# Fitting a minibinder to a SUF system NifU family protein

A loop cysteine, flanked by glycine and alanine, sits among the helices and charged side chains of this binding site. It belongs to the target, a bacterial SUF system NifU family Fe-S cluster assembly protein, which was paired with a 68-residue minibinder. All structures and outcomes described here were predicted computationally, and none was tested in the laboratory.

Target sequence: MSRNLNQLYQSTILEHNKNPKNFGILNAPTHIAHGKNPLCGDTYTLYLQLDDTDCIVDASFHGDGCAISKSSASLMMDRIIGLNVQDVLSLCESFLKLVTSDASVDREFLGKLKIFEGVKAYPVRVKCATLIWHAAQTALLRSGETVSTENS

Starting binder: DIIMEILKALALQIVEEYYGDDYDVTFLASVDEDGEVFVEAMDNKNGLNVQITYDKNTGELKIKIRKP

In silico complex, binder last:
Amino acid sequence: MSRNLNQLYQSTILEHNKNPKNFGILNAPTHIAHGKNPLCGDTYTLYLQLDDTDCIVDASFHGDGCAISKSSASLMMDRIIGLNVQDVLSLCESFLKLVTSDASVDREFLGKLKIFEGVKAYPVRVKCATLIWHAAQTALLRSGETVSTENS
Amino acid sequence: DIIMEILKALALQIVEEYYGDDYDVTFLASVDEDGEVFVEAMDNKNGLNVQITYDKNTGELKIKIRKP
Repeated sequence: MSRNLNQLYQSTILEHNKNPKNFGILNAPTHIAHGKNPLCGDTYTLYLQLDDTDCIVDASFHGDGCAISKSSASLMMDRIIGLNVQDVLSLCESFLKLVTSDASVDREFLGKLKIFEGVKAYPVRVKCATLIWHAAQTALLRSGETVSTENS
Repeated sequence: DIIMEILKALALQIVEEYYGDDYDVTFLASVDEDGEVFVEAMDNKNGLNVQITYDKNTGELKIKIRKP
């Protein structure tokens, strides 16, 4: 029953909102990006530490946002540490497909991130869920830049 | 939980101050093992977010409003 799945998703979102993974500032990151969502006021900075083999060895985020954006960022921390850049970019693409379309996605690859699939019903919440993932792409491709969910 | 329902009503009243009856709110709410009650009203139409926490042990109430 979808009602039970919604309750399970809420508990995970609430846990990561209350106790976000890797919340804070990372000193001397190798890659950084800033994210803004003016529709709901979310603002985060993403800090990445890559090693010389292009693997994420540490990551953190800091800022302020709704429970959807903070839990999305927290769960991203768990998934990207230990991955190489190409795998992180593939994960970003899969997550964006999950929340923006009905396209088939590798649900096993996404794992716990599947809990966000319901946000596609609410365009405002899609921006919340995707903000940190856009910041991850920006950090890896154009480090130091700011990404906005509301590009003009 | 009576405190949780009071906080939901307060959060909704705040949304109503911004948008009258023109909103689409989803609530997230929890009570943790330390007695902290958390409520978030997420207005899916306008983007407003109201977060309220209440600590049952200290009586401390915190309200954070995040708007576009």

Each variant was compared with the parent sequence, the best design at that point, and its mutations were kept only if it ranked better. Mutated residues always belong to the binder, and the residues they contact belong to the target.

## The face of the binder's sheet

Leu28→Ile/Arg66→Asn altered a leucine resting on target Gln10 and Leu14, and an arginine that formed a salt bridge with Asp64 and a hydrogen bond to the Gly65 backbone. The variant ranked worse. Ile28 kept both contacts, but Asn66 only grazed Cys40 and Asp64, suggesting that arginine's reach and charge were missed.

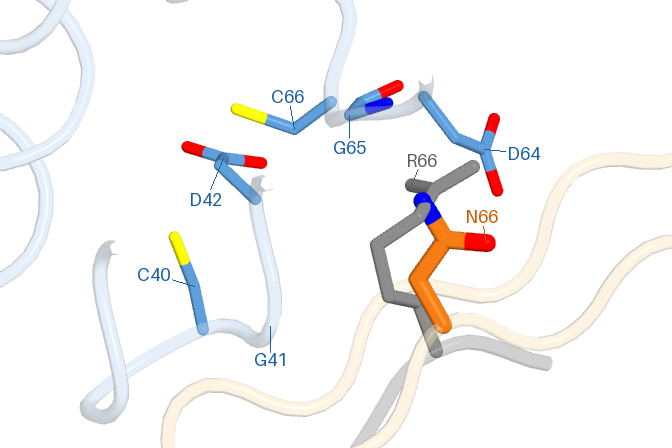
Arg66→Asn near target Asp64 and Gly65, with the old side chain gray, the new one orange and target residues blue. Dashes in these pictures mark polar contacts in a single prediction; the description keeps to bonds found in a majority of the models.

Asp32→Ala/Asn44→Tyr replaced a salt-bridge partner of target Lys18 and a loop residue that touched Tyr122 and hydrogen-bonded to Arg125. The predicted effect was strongly negative. The binder could not be placed reliably, perhaps because two polar anchors changed together.

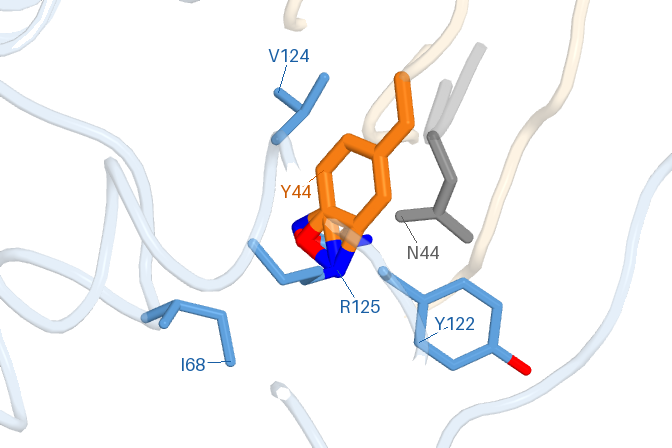
Asn44→Tyr beside target Tyr122, Val124 and Arg125.

In Glu40→Arg/Asp43→Glu, the original glutamate lay against target Cys66 and hydrogen-bonded to the Ala67 backbone, while the aspartate's backbone bonded to Arg125. By the model, binding became far less likely. No dependable pose emerged. A backbone amide near a helix's start suits a carboxylate, which arginine probably could not mimic.

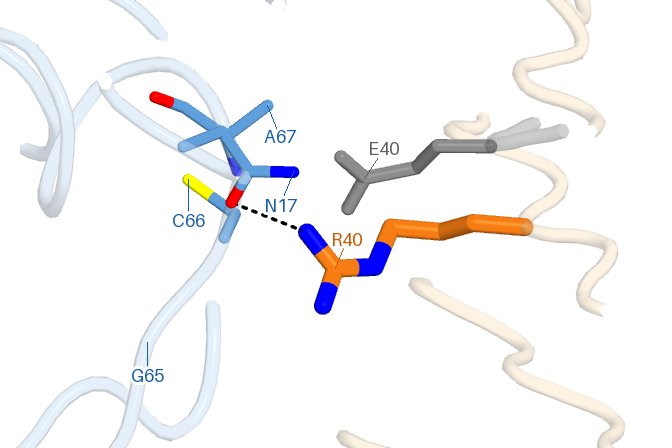
Glu40→Arg near target Cys66 and Ala67.

Gln13→Glu/Ala29→Gly changed a helix residue with no steady target contact and a strand residue that brushed Leu14. This pair ranked worse. Neither new residue made a firm contact, and binder Ser30 lost its packing against target Leu14. Glycine's flexibility may have loosened the strand.

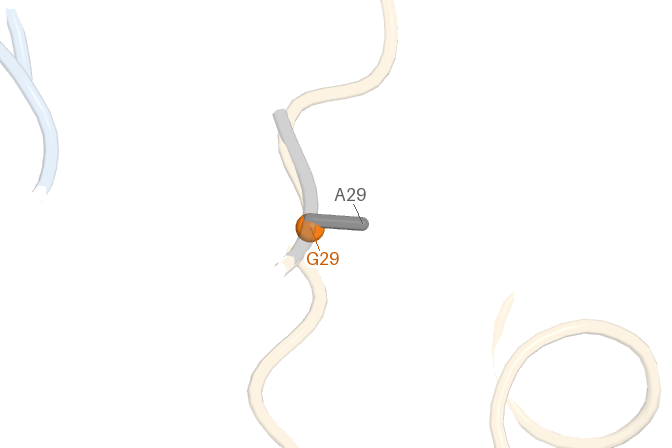
Ala29→Gly, with no target residue close enough to draw.

Phe38→Leu/Glu40→Met exchanged the ring lying on target Leu14 and the carboxylate bonded to the Ala67 backbone. The variant ranked far worse and gave no trustworthy pose. Both replacements of Glu40 thus accompanied large losses, consistent with a need for its hydrogen bond, although neither was tested alone.

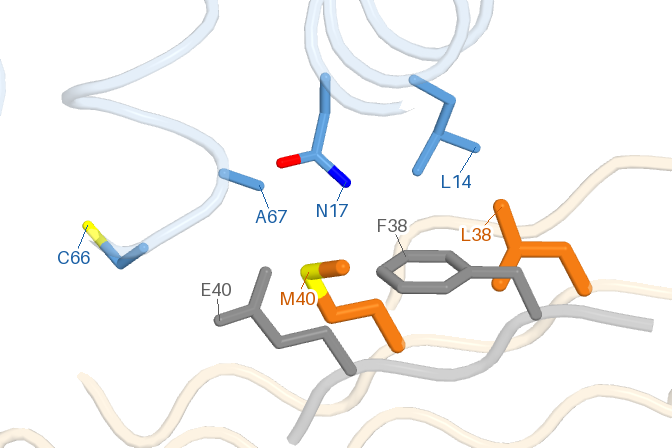
Phe38→Leu/Glu40→Met with target Leu14, Asn17, Cys66 and Ala67.

## The first strand and its surroundings

Leu28→Ile/Glu36→Lys involved the leucine on target Gln10 and Leu14 and a second salt-bridge partner of Lys18. The predicted effect was negative. Ile28 touched Leu5 and Leu14, while Lys36 found no steady partner, plausibly because like charges repel.

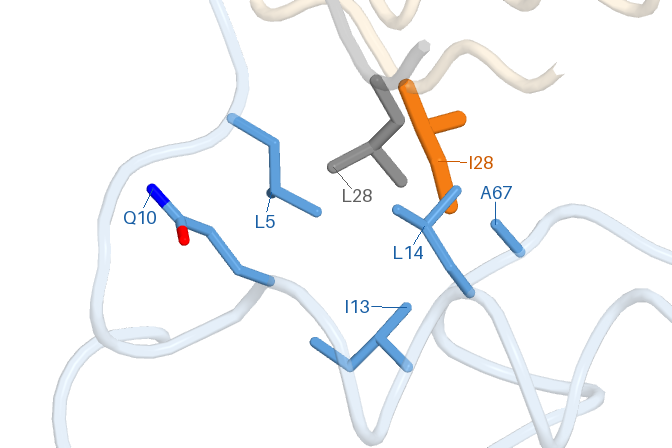
Leu28→Ile among target Leu5, Gln10 and Leu14.

Leu28→Tyr/Gln51→Trp enlarged the same leucine and a glutamine that skimmed target Asn17 and Gly65 through Ala67. The model judged this variant less likely to bind. Tyr28 added contacts with Ile13 and Ala67, but Trp51 remained peripheral, and binder Phe38, Glu40 and Arg66 each lost an interaction. The added bulk may have displaced them.

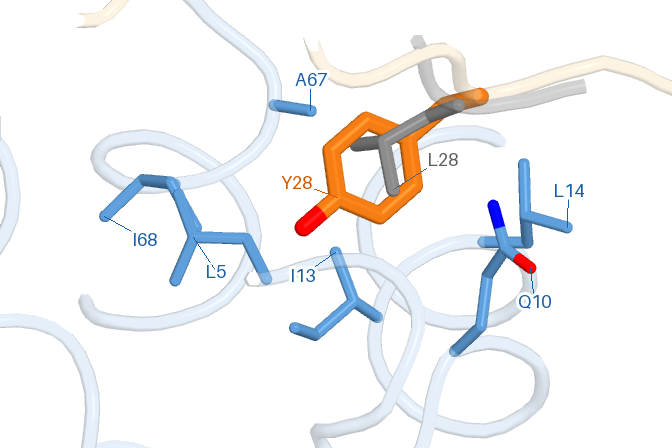
Leu28→Tyr with target Gln10, Ile13, Leu14 and Ala67.

Thr26→Ile/Asn44→Asp changed a threonine with no steady contact and the asparagine touching target Tyr122 and Arg125. The variant ranked better and became the parent sequence. Ile26 nestled against Arg3, Leu5 and Tyr122, while Asp44 touched Val124 and formed a salt bridge with Arg125. Nonpolar packing, charge pairing or both could explain the gain.

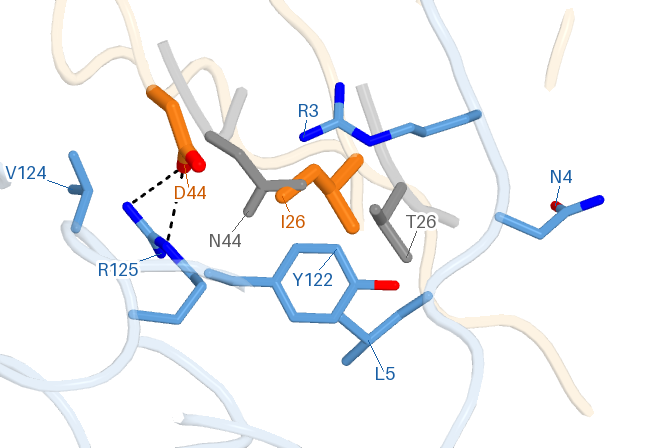
Thr26→Ile/Asn44→Asp with target Arg3, Leu5, Tyr122, Val124 and Arg125.

Leu28→Phe/Asn46→Leu replaced the leucine, now on target Leu5, Gln10 and Leu14, and a loop residue without a steady partner. Predicted binding became much less likely. Phe28 met Asn6, Tyr9 and Leu14, and Leu46 scarcely reached Leu39. Contacts with target Met1 and Asn4 disappeared, suggesting that the ring disturbed the target's N-terminal segment.

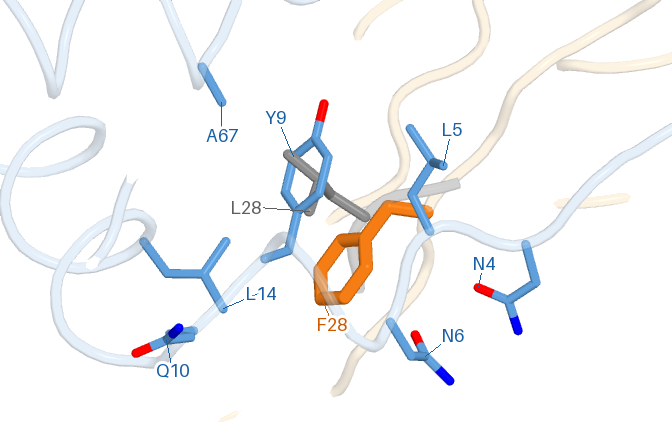
Leu28→Phe near target Asn6, Tyr9 and Leu14.

## The binder's helix and the target's N-terminus

In Lys8→Asn/Leu12→His, the original lysine hydrogen-bonded to target Asn4 and the leucine lightly touched Ser2. The variant ranked far worse. Neither replacement held a contact, the pose shifted, and the binder's first strand lost packing against target Ser2 and Arg3. The helix may help hold that segment in place.

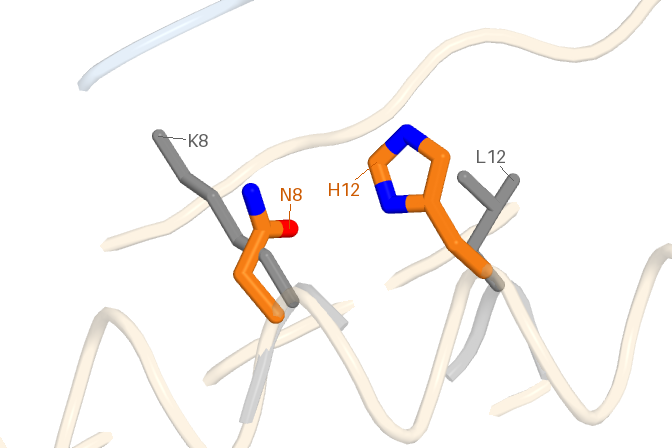
Lys8→Asn/Leu12→His, with the old binder laid onto the new pose and no target residue close enough to draw.

Leu12→Tyr/Ser30→Met enlarged residues that only grazed target Ser2 and Leu14, respectively. A large negative effect was predicted. Tyr12 hydrogen-bonded to Ser2 and Met30 lay against Gln10, Ser11 and Leu14, yet hydrogen bonds to target Met1, Asn4 and Cys40 vanished. The new contacts apparently came at the expense of more useful ones.

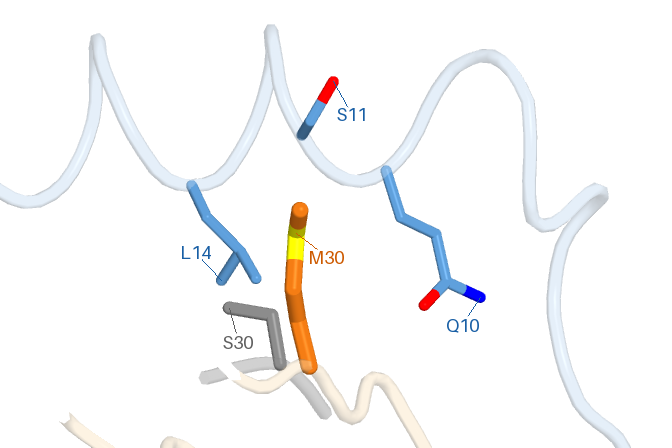
Ser30→Met beside target Gln10, Ser11 and Leu14.

## The cysteine loops and the wider sheet

Ile26→Met/Arg66→Phe altered the isoleucine on target Arg3, Leu5 and Tyr122, and the arginine now bonded to Asp42 and the Cys40 backbone. The pair ranked far worse. Met26 kept those neighbours and added Arg125, while Phe66 rested on Asp64 and Gly65. An uncharged ring was probably a poor match for this acidic patch.

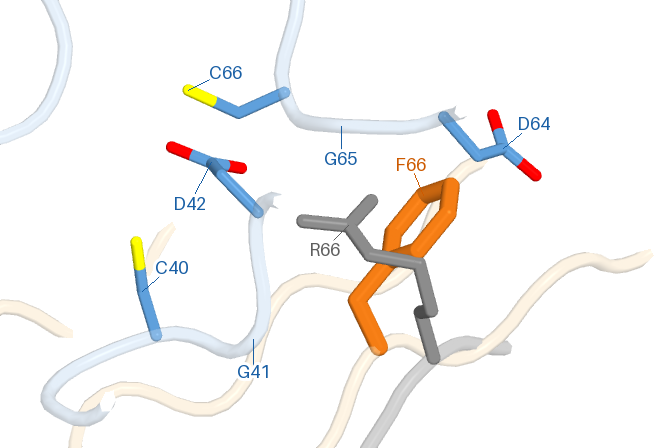
Arg66→Phe near target Cys40, Asp42, Asp64 and Gly65.

Phe38→Tyr/Asn49→Asp modified the ring on target Leu14 and an asparagine that brushed Cys66. The predicted effect was positive, and this variant became the parent sequence. Tyr38 retained Leu14 and hydrogen-bonded to Asn17, whereas Asp49 made only glancing contacts. The added hydroxyl offers the simpler explanation, though the new charge may have contributed.

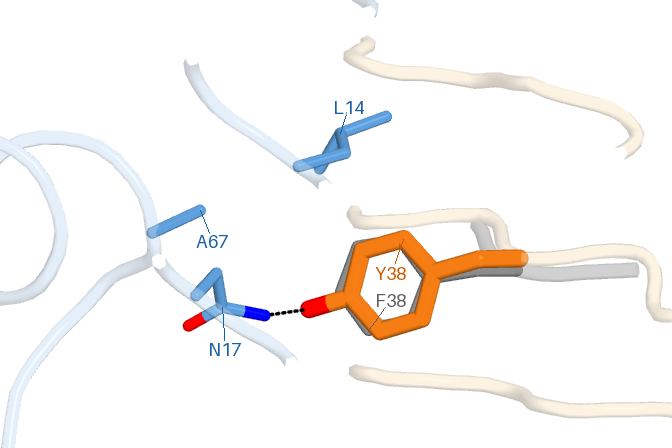
Phe38→Tyr with target Leu14 and Asn17.

In Phe27→Tyr/Gly47→Glu, the phenylalanine touched target Ser2 and paired its backbone with Arg3 and Leu5, while the glycine skimmed Leu39 and Cys40. By the model, the variant was far less likely to bind. Tyr27 preserved its contacts and Glu47 met Leu39 and Val124, but interactions with target Cys40 and Gly41 were lost. Replacing glycine may have strained the binder's backbone or crowded the target's loop.

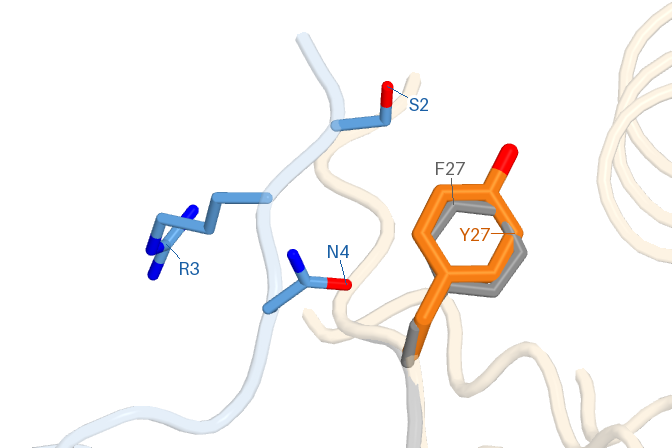
Phe27→Tyr beside target Ser2, Arg3 and Asn4.

Asp24→Trp/Leu28→Val replaced a salt-bridge partner of target Arg3 and the leucine on Leu5, Gln10 and Leu14. It ranked far worse. In a shifted pose, Trp24 lay on Asn4, Val28 retained only Leu14, and binder Tyr23 parted from target Met1. Both the lost charge and the shorter side chain could have contributed.

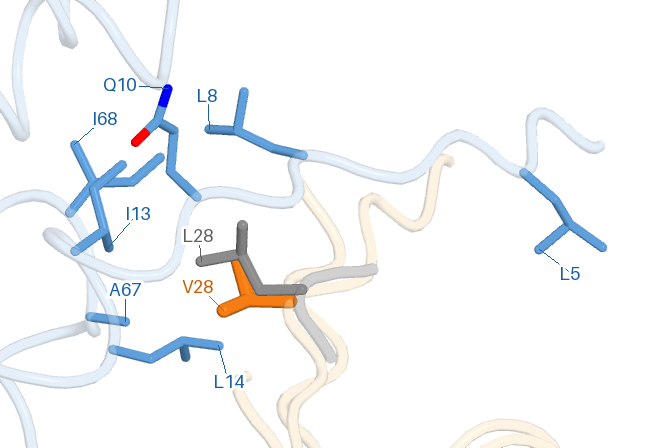
Leu28→Val among target Leu5, Gln10 and Leu14.

Asp32→Gln/Asp49→Ile neutralized two aspartates, one paired with target Lys18 and one just reaching Gly65 and Cys66. The predicted effect was negative. Gln32 made only faint contacts and Ile49 settled against Cys40. Binder Asp34 gained a salt bridge to target Lys18, apparently without making up the loss.

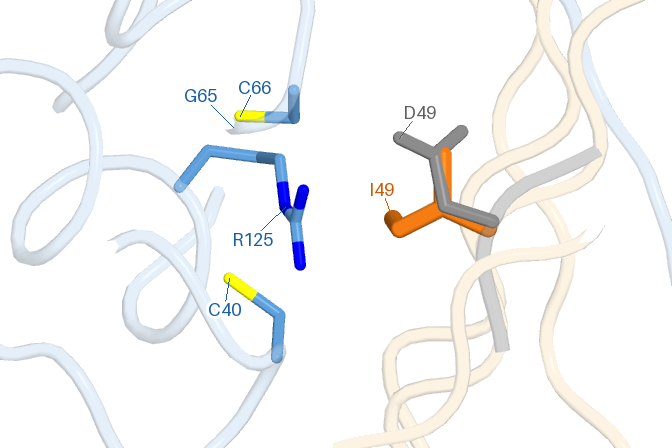
Asp49→Ile near target Cys40, Gly65 and Cys66.

## The whole interface

The best design carried Thr26→Ile/Phe38→Tyr/Asn44→Asp/Asn49→Asp. It ranked far better than the starting binder, and its interface was predicted with confidence.

Final sequence: DIIMEILKALALQIVEEYYGDDYDVIFLASVDEDGEVYVEAMDDKNGLDVQITYDKNTGELKIKIRKP

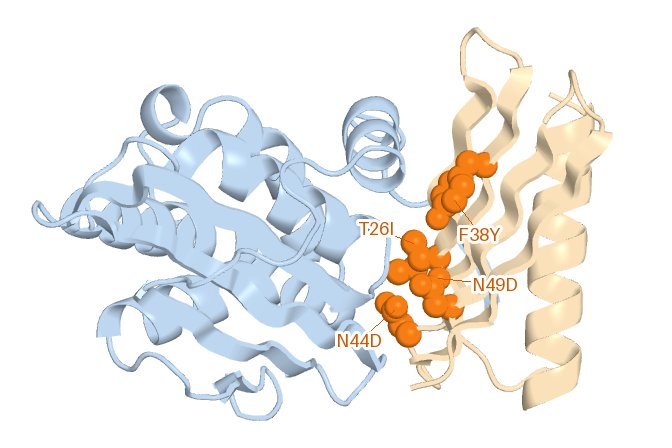
The final complex, with the target pale blue, the binder pale orange and side chains that differ from the start as orange spheres.

Because mutations came in pairs, preferences at single positions remain inferences. The predictions favored a binder whose Tyr23, Val25 and Phe27 paired backbones with the target's N-terminus, beside aliphatic side chains at Ile26 and Leu28. Binder Tyr38 supplied both a ring for target Leu14 and a hydroxyl for Asn17, while binder Met42 covered target Cys66, Ile68 and Arg125.

Around this packing, the model favored complementary polar groups: acids at binder position 24 for target Arg3, at 32 and 36 for Lys18, at 40 for the Ala67 backbone and at 44 for Arg125. Basic residues at binder positions 64 and 66 faced the target's Asp42 and Asp64 patch. The predictions argued against removing these charges or binder Lys8, reshaping Leu28, placing glycine at position 29, or adding bulk at positions 12, 30, 47 and 51.